Antibody variants against a tRNA methyltransferase HD domain

Our target is the HD domain of tRNA (cytidine(56)-2'-O)-methyltransferase from Thermoplasma volcanium: LINHVKSVKELAVAIAKKTNADINLVTAGALLHDIGRTQVQGITHAVVGADILRREGIDDRVVSIVEKHIGAGIQSEEAVKLGLPPDNYVPETIEEMIVAHADNLFAG

We start from this antibody Fv, with its heavy chain (HC) and light chain (LC) each numbered sequentially: VH: QVQLQESGPGLVKPSQTLSLTCSFSGFSLSEKHEYVGWIRQPSGKGLEWLAHISEKGQTAYNPSLKSRLTISKDTSKNQVSLKITSVTAADTAVYFCARLYYGAFAYLSWGQGTLVTVSS VL: DIQMTQSTSSLSASVGDRVTITCRASQSIDNLLNWYQQKPGKAVKLLIYWASTLESGVPSRFSGSGSGTDYTLTISSLQQEDFATYFCQQSYGLPWTFGQGTKLEIK

Co-folded model of the target and the binder:
Amino acid sequence: LINHVKSVKELAVAIAKKTNADINLVTAGALLHDIGRTQVQGITHAVVGADILRREGIDDRVVSIVEKHIGAGIQSEEAVKLGLPPDNYVPETIEEMIVAHADNLFAG
Amino acid sequence: QVQLQESGPGLVKPSQTLSLTCSFSGFSLSEKHEYVGWIRQPSGKGLEWLAHISEKGQTAYNPSLKSRLTISKDTSKNQVSLKITSVTAADTAVYFCARLYYGAFAYLSWGQGTLVTVSS
Amino acid sequence: DIQMTQSTSSLSASVGDRVTITCRASQSIDNLLNWYQQKPGKAVKLLIYWASTLESGVPSRFSGSGSGTDYTLTISSLQQEDFATYFCQQSYGLPWTFGQGTKLEIK
């Protein structure tokens, strides 16, 4: 987990430096993106991780990066089938896209 | 503080429609991942999930009762309603509404329940 | 549907005892398991979510453990107010389902 998170952060920051993305936001999102795996291992870890961060008072922009980081994103119809809250989990900001992309490249 | 209160008819005749209202305070169905759900408990039996509704109005229903259930909300009044059509004695139960925070995947706060008896 | 089984329907114990209540799922539920306390005439109370996370305001004598299909609620030193029925509930897949309950009687 630590090696995965470190690799994702290094790549996400490298990508962010070539864009107009907020480097601090990308760094925080990448470092925290898998925090839900402290509780659950399946696809719900993004939502669980977002809830952990929300309860800790973390910036909503970081929470959103964490919530939307799975693969190419999860649309509302698919979310219901996967047992997630009915919502749209498709990355929308440049920071969200960068972290999701970097995570996908290291997803085993 | 979060509070939920169920309101219902007490007694309903077979084949009629049971209507229940949940009034709540301390949270709003306009906030992300806030849901209200309905759970019932027949006398001496376990709990059965019936339905829940999201802040966006998206619904889910227990398949065993799906054709008979309708859940709806009035966000401005902080109310959620449940209707069960064509009731029978099997629908006699204590009915609870509860706040579901779907980020936690748990019912965080429950009402105290209202008894509905289906009898001719 | 995912069936939740609490093998013990009733349990007697004394104040001060360590009490363990078990819950088994018919398939792996990835720690999406909640514990609730129900007392007659009272609102149901959430004790534990995500299998082991204690809800705010719940006394630390309550703890949860387990993974996969097997989960446990433990009360480390039973108090008089812990007389209640305890339900587990899975939130891994709809319909969300509950165990049939374990009634804890203080003896």

Every structure and outcome here comes from computed predictions of the interface, and none from measurement.

Trial 1. We begin with LC L94Y, which is expected to enhance affinity greatly. Leu94, in CDR-L3, has no lasting contact with the target, whereas tyrosine rests against target Val80, Gly83 and Pro85. Its broad ring probably suits this nonpolar patch. HC Tyr35 and His52 also gain contacts around target Pro85 and Pro86, although HC Lys32 loses its salt bridges. This variant becomes the running best.

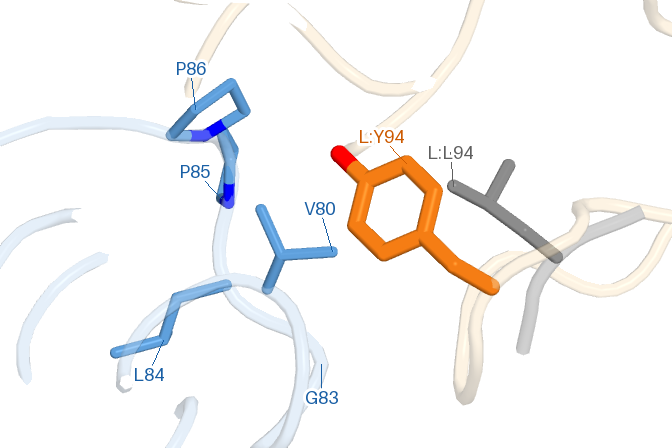
LC L94Y beside target Val80, Gly83 and Pro85, with the old side chain gray, the new one orange and target residues blue. The close-ups each come from a single predicted structure, whose polar contacts are dashed; a bond that most other predictions lack is treated as absent in the text.

Trial 2. Next comes HC S54E/A60F in CDR-H2, and we expect it to reduce affinity sharply. In the running best, Ser54 grazes target Pro86, and Ala60 sits against target Val80 and Pro86. The variant cannot be placed reliably on the target. Crowding by the larger side chains is plausible, but we cannot single out either one.

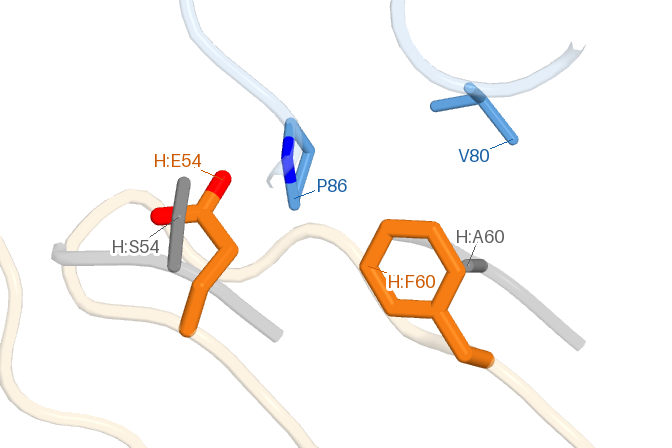
HC S54E/A60F with target Val80 and Pro86.

Trial 3. With HC S54W/G103K, the expectation is again much reduced affinity. Gly103, in CDR-H3, lies just within reach of target Val47, Val48 and Asp51, much as Ser54 does with target Pro86. There may be too little room for tryptophan, lysine or both, though there is no dependable model of the complex to check.

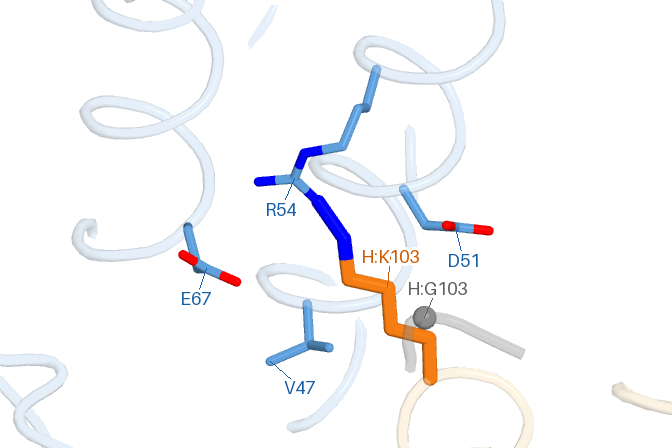
HC G103K with target Val47, Asp51, Arg54 and Glu67.

Trial 4. LC Y94S, on its own, is expected to reduce affinity severely. Tyr94 covers target Val80, Gly83 and Pro85, and with serine the binding arrangement becomes uncertain. Serine keeps a hydroxyl but has neither the ring nor the reach, which suggests that a hydroxyl alone is not enough. We keep tyrosine.

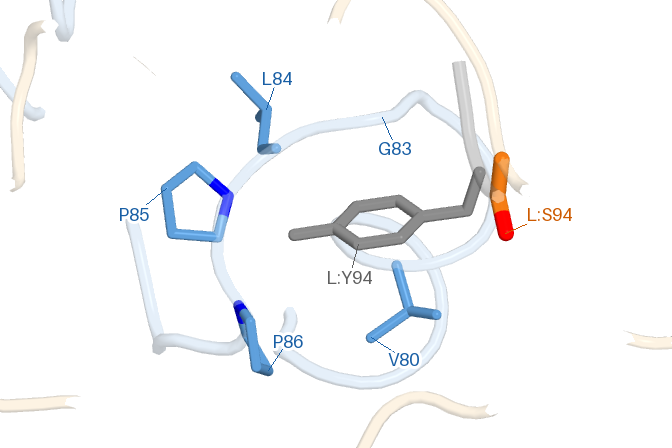
LC Y94S with target Val80, Gly83 and Pro85.

Trial 5. Now take LC N31Y/W50M, a pair expected to reduce affinity. In CDR-L1, Asn31 hydrogen-bonds to the backbone of target Gln39, a residue that tyrosine only brushes. In CDR-L2, Trp50 spans target Gln39, Val48, Ile52 and Arg55, while methionine reaches only Gln39 and Val48. Either the missing bond or the narrower cover could be responsible, and neither mutation is kept.

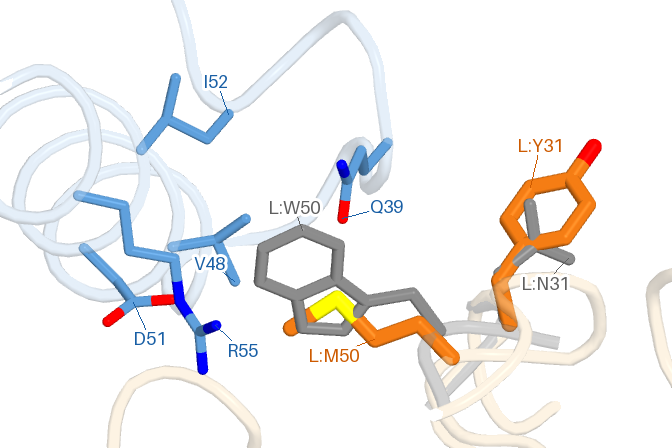
LC N31Y/W50M with target Gln39, Val48, Ile52 and Arg55.

Trial 6. For HC Q58G in CDR-H2, predicted affinity is essentially unchanged. Gln58 leans on target Pro86 and hydrogen-bonds to target Ser76 and the Asp87 backbone. Glycine retains only a faint touch on Pro86, and some packing elsewhere goes too. The contacts do not explain why this costs so little. The running best keeps Gln58.

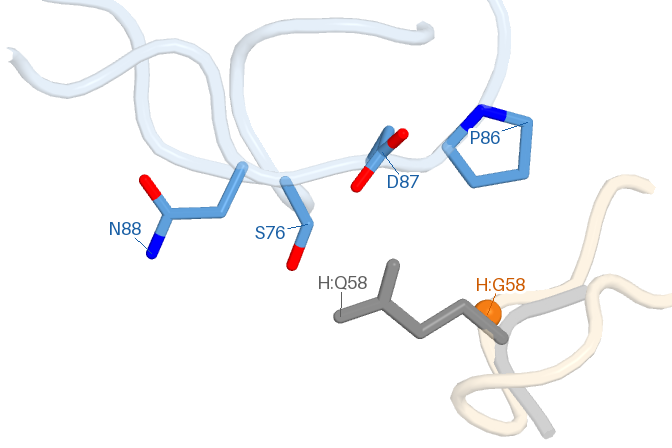
HC Q58G with target Ser76, Pro86 and Asp87.

Trial 7. Moving to CDR-L1, we expect LC D30Q to reduce affinity greatly. Asp30 nestles against target Val40 and Gln41 and hydrogen-bonds to the backbone of Gln41 and Gly42. Glutamine holds on to just the packing with Gln41. A short carboxylate is well suited to accepting bonds from backbone amides, and the longer, neutral side chain apparently cannot stand in.

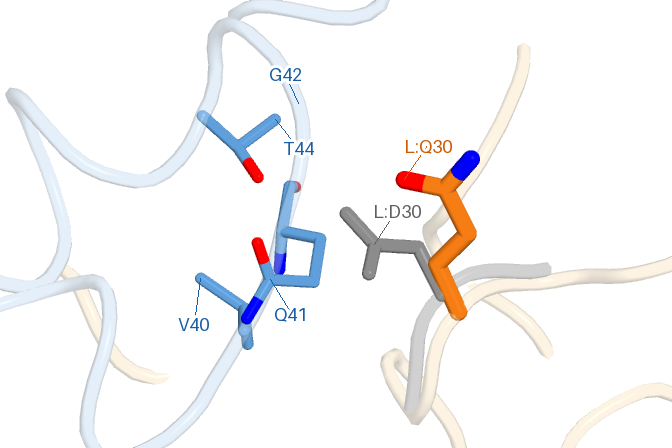
LC D30Q with target Val40, Gln41 and Gly42.

Trial 8. Combining HC A60M/LC Y94F is expected to reduce affinity substantially. HC Met60 still meets target Val80 but loses Pro86, and LC Phe94 makes none of tyrosine's steady contacts. HC Tyr35 and His52 give up their gains from trial 1, while HC Lys32 recovers its salt bridges. Perhaps the tyrosine hydroxyl matters, or perhaps methionine displaces the ring, since both positions face target Val80. This trial cannot separate the two.

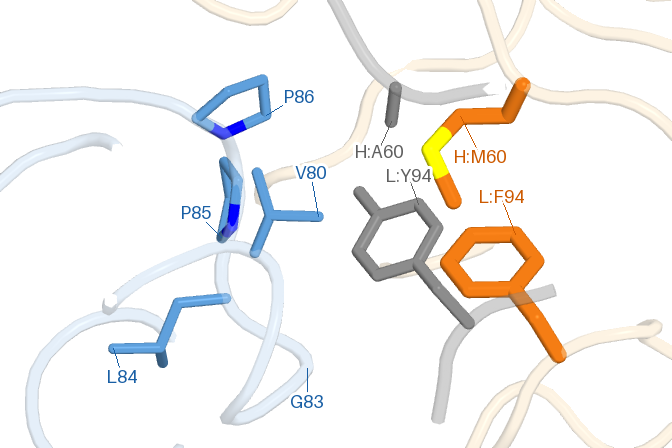
HC A60M/LC Y94F with target Val80, Gly83, Pro85 and Pro86.

Trial 9. What about HC Y35F/K56N? It is expected to reduce affinity by a wide margin. In CDR-H1, Phe35 preserves the packing on target Pro85 and Pro86 but lacks the hydroxyl that bonds to the Pro86 backbone. In CDR-H2, Asn56 replaces a salt bridge to target Asp87 with a neutral hydrogen bond, and HC Gln58 loses its bond to that residue's backbone. These polar links appear important, at least as a group.

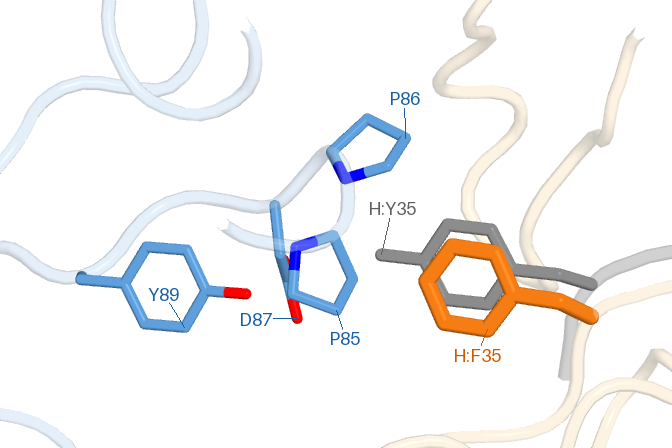
HC Y35F with target Pro85, Pro86 and Asp87.

Trial 10. The mutation LC D30N is expected to reduce affinity. Asparagine is nearly the same shape as aspartate, yet it loses the backbone bonds to target Gln41 and Gly42 and the packing on Val40. Together with trial 7, this suggests that the target loop favors the carboxylate itself as well as a short side chain. Asp30 stays.

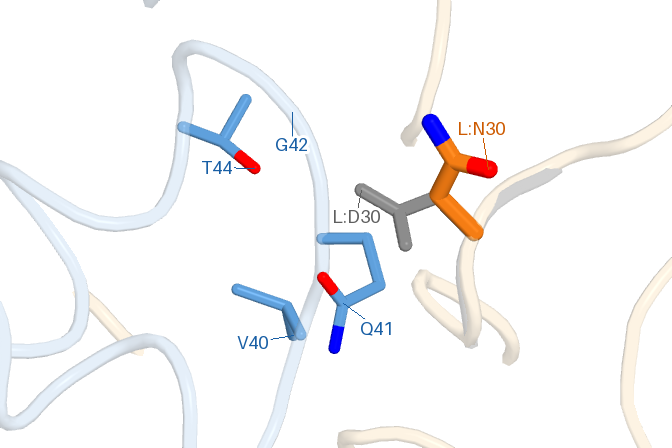
LC D30N with target Val40, Gln41 and Gly42.

Trial 11. When we pair HC Y101R/LC Y94T, reduced affinity is expected. HC Tyr101, in CDR-H3, lies against target Arg55 and hydrogen-bonds to it. Arginine keeps the packing but loses the bond and brings two positive charges close. Meanwhile, LC Thr94 has no stable hold on the patch that tyrosine covers. From this trial alone, either mutation could account for the loss.

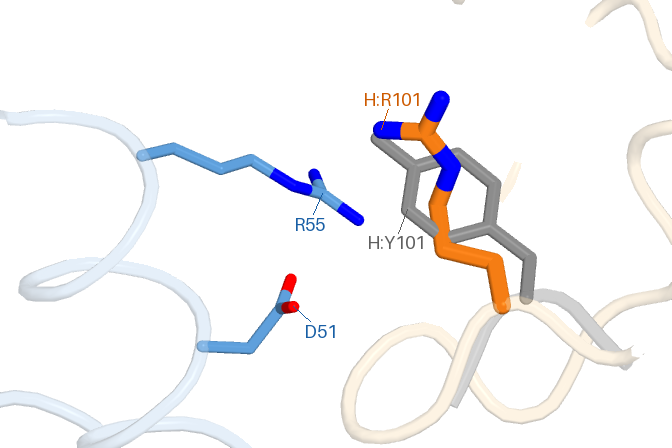
HC Y101R with target Asp51 and Arg55.

Trial 12. Here HC Y101R comes alone, and it is expected to enhance affinity. Arg101 now forms a salt bridge with target Asp51, which plausibly outweighs its closeness to target Arg55. HC Tyr102 also gains packing on target Glu67. Since this variant differs from the previous one only at LC 94, the loss there points to threonine. Arg101 joins LC Tyr94 in the running best.

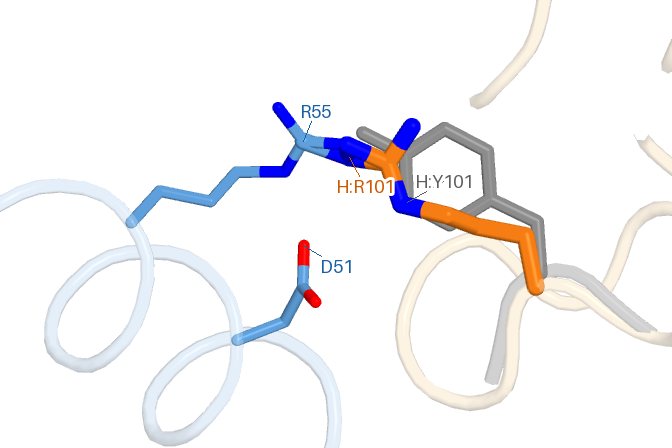
HC Y101R beside target Asp51 and Arg55.

Trial 13. On that background, HC Q58N/G103H is expected to reduce affinity steeply. Asn58 moves a backbone hydrogen bond from target Asp87 to Pro86. His103 presses on target Val47 and Asp51, which glycine hardly reaches, and bonds to target Arg54 and Glu67. However, its neighbors HC Tyr102 and Phe105 lose packing on target Glu67 and Val48, respectively. The added bulk may disturb CDR-H3 despite the new bonds, though Asn58 could share the blame.

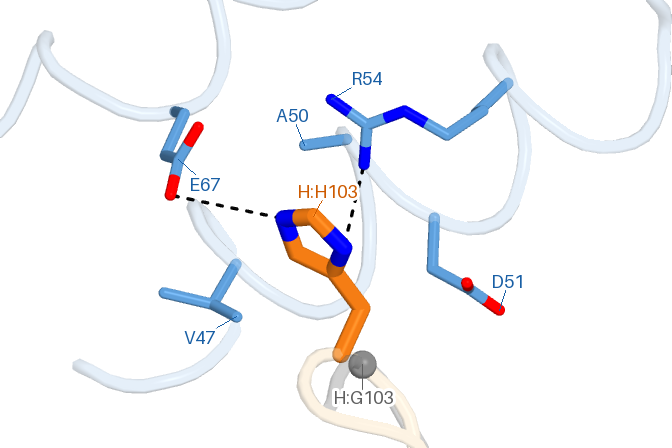
HC G103H with target Val47, Asp51, Arg54 and Glu67.

Trial 14. We turn to HC Q58G/Y102V, which is expected to enhance affinity. Gly58 again gives up most of glutamine's contacts. In CDR-H3, Val102 stays against target Pro85 but drops tyrosine's packing on target Val47 and Glu67 and its bonds to Glu67 and Tyr89. HC His33 shifts from target Glu67 to Arg54. These contacts offer no clear reason for the gain. Trial 6 hints that valine contributes, but Y102V is never tested alone. Both mutations enter the running best.

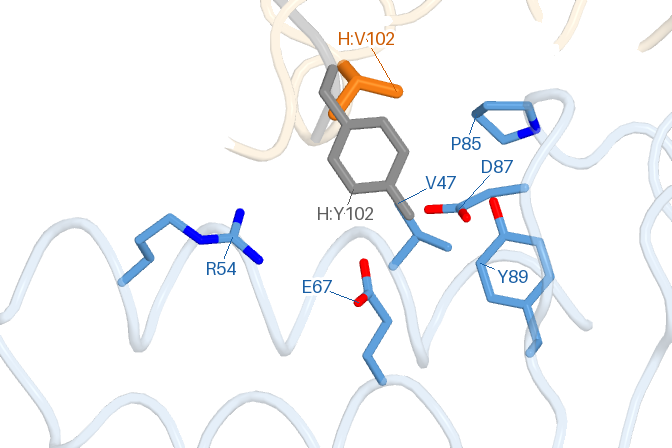
HC Y102V with target Val47, Glu67, Pro85 and Tyr89.

Trial 15. LC D30G/Y94H is expected to reduce affinity. Gly30 offers only a main-chain hydrogen bond to target Gln41 in place of aspartate's broader grip. His94 keeps the packing on target Val80 and Gly83 and adds a bond to the Val80 backbone, while HC Tyr35 loses its bond to target Pro86. Losing the carboxylate is a likely cost, given trials 7 and 10, but histidine's own effect is unresolved.

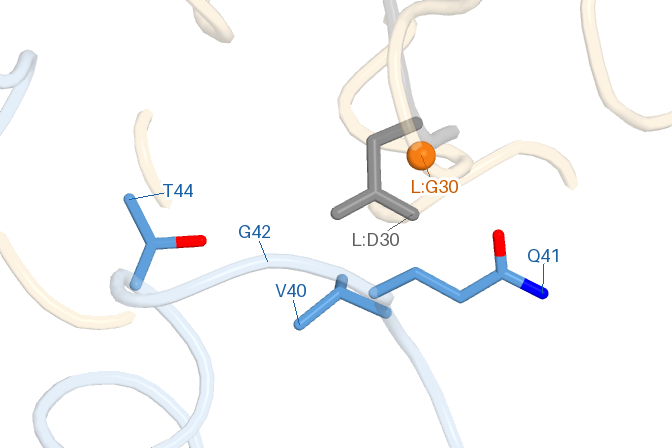
LC D30G with target Val40, Gln41 and Gly42.

The best design overall is that of trial 14, carrying HC Q58G/Y101R/Y102V and LC L94Y. Its interface is modelled with confidence, and its predicted affinity is far above that of the start.

Here is its sequence: VH: QVQLQESGPGLVKPSQTLSLTCSFSGFSLSEKHEYVGWIRQPSGKGLEWLAHISEKGGTAYNPSLKSRLTISKDTSKNQVSLKITSVTAADTAVYFCARLRVGAFAYLSWGQGTLVTVSS VL: DIQMTQSTSSLSASVGDRVTITCRASQSIDNLLNWYQQKPGKAVKLLIYWASTLESGVPSRFSGSGSGTDYTLTISSLQQEDFATYFCQQSYGYPWTFGQGTKLEIK

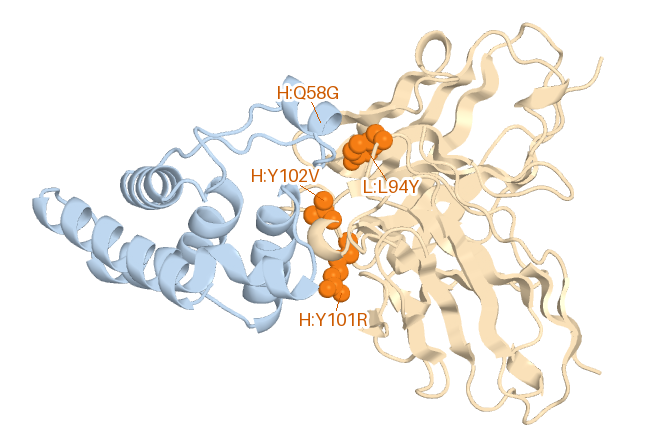
The whole final complex, with the target pale blue, the binder pale orange and the side chains that differ from the start as orange spheres.

So what does this target want from a binder? Single mutations show that the predictions favor tyrosine at LC 94 against target Val80 and Gly83, aspartate at LC 30 for the backbone of target Gln41 and Gly42, and arginine at HC 101 opposite target Asp51.

Paired mutations give less direct support for HC Tyr35 on target Pro85 and Pro86, HC Lys56 beside target Asp87, and the broad ring of LC Trp50 over target Val48 and Ile52. They also favor glycine at HC 58 together with a compact valine at HC 102. HC Phe105 covers target Thr44, Val47, Val48 and Pro85, but is never varied.

The predictions disfavor neutral replacements at LC 30 and small polar residues at LC 94. They also argue against extra bulk at HC 54, 60 and 103, although those positions are only ever changed alongside another.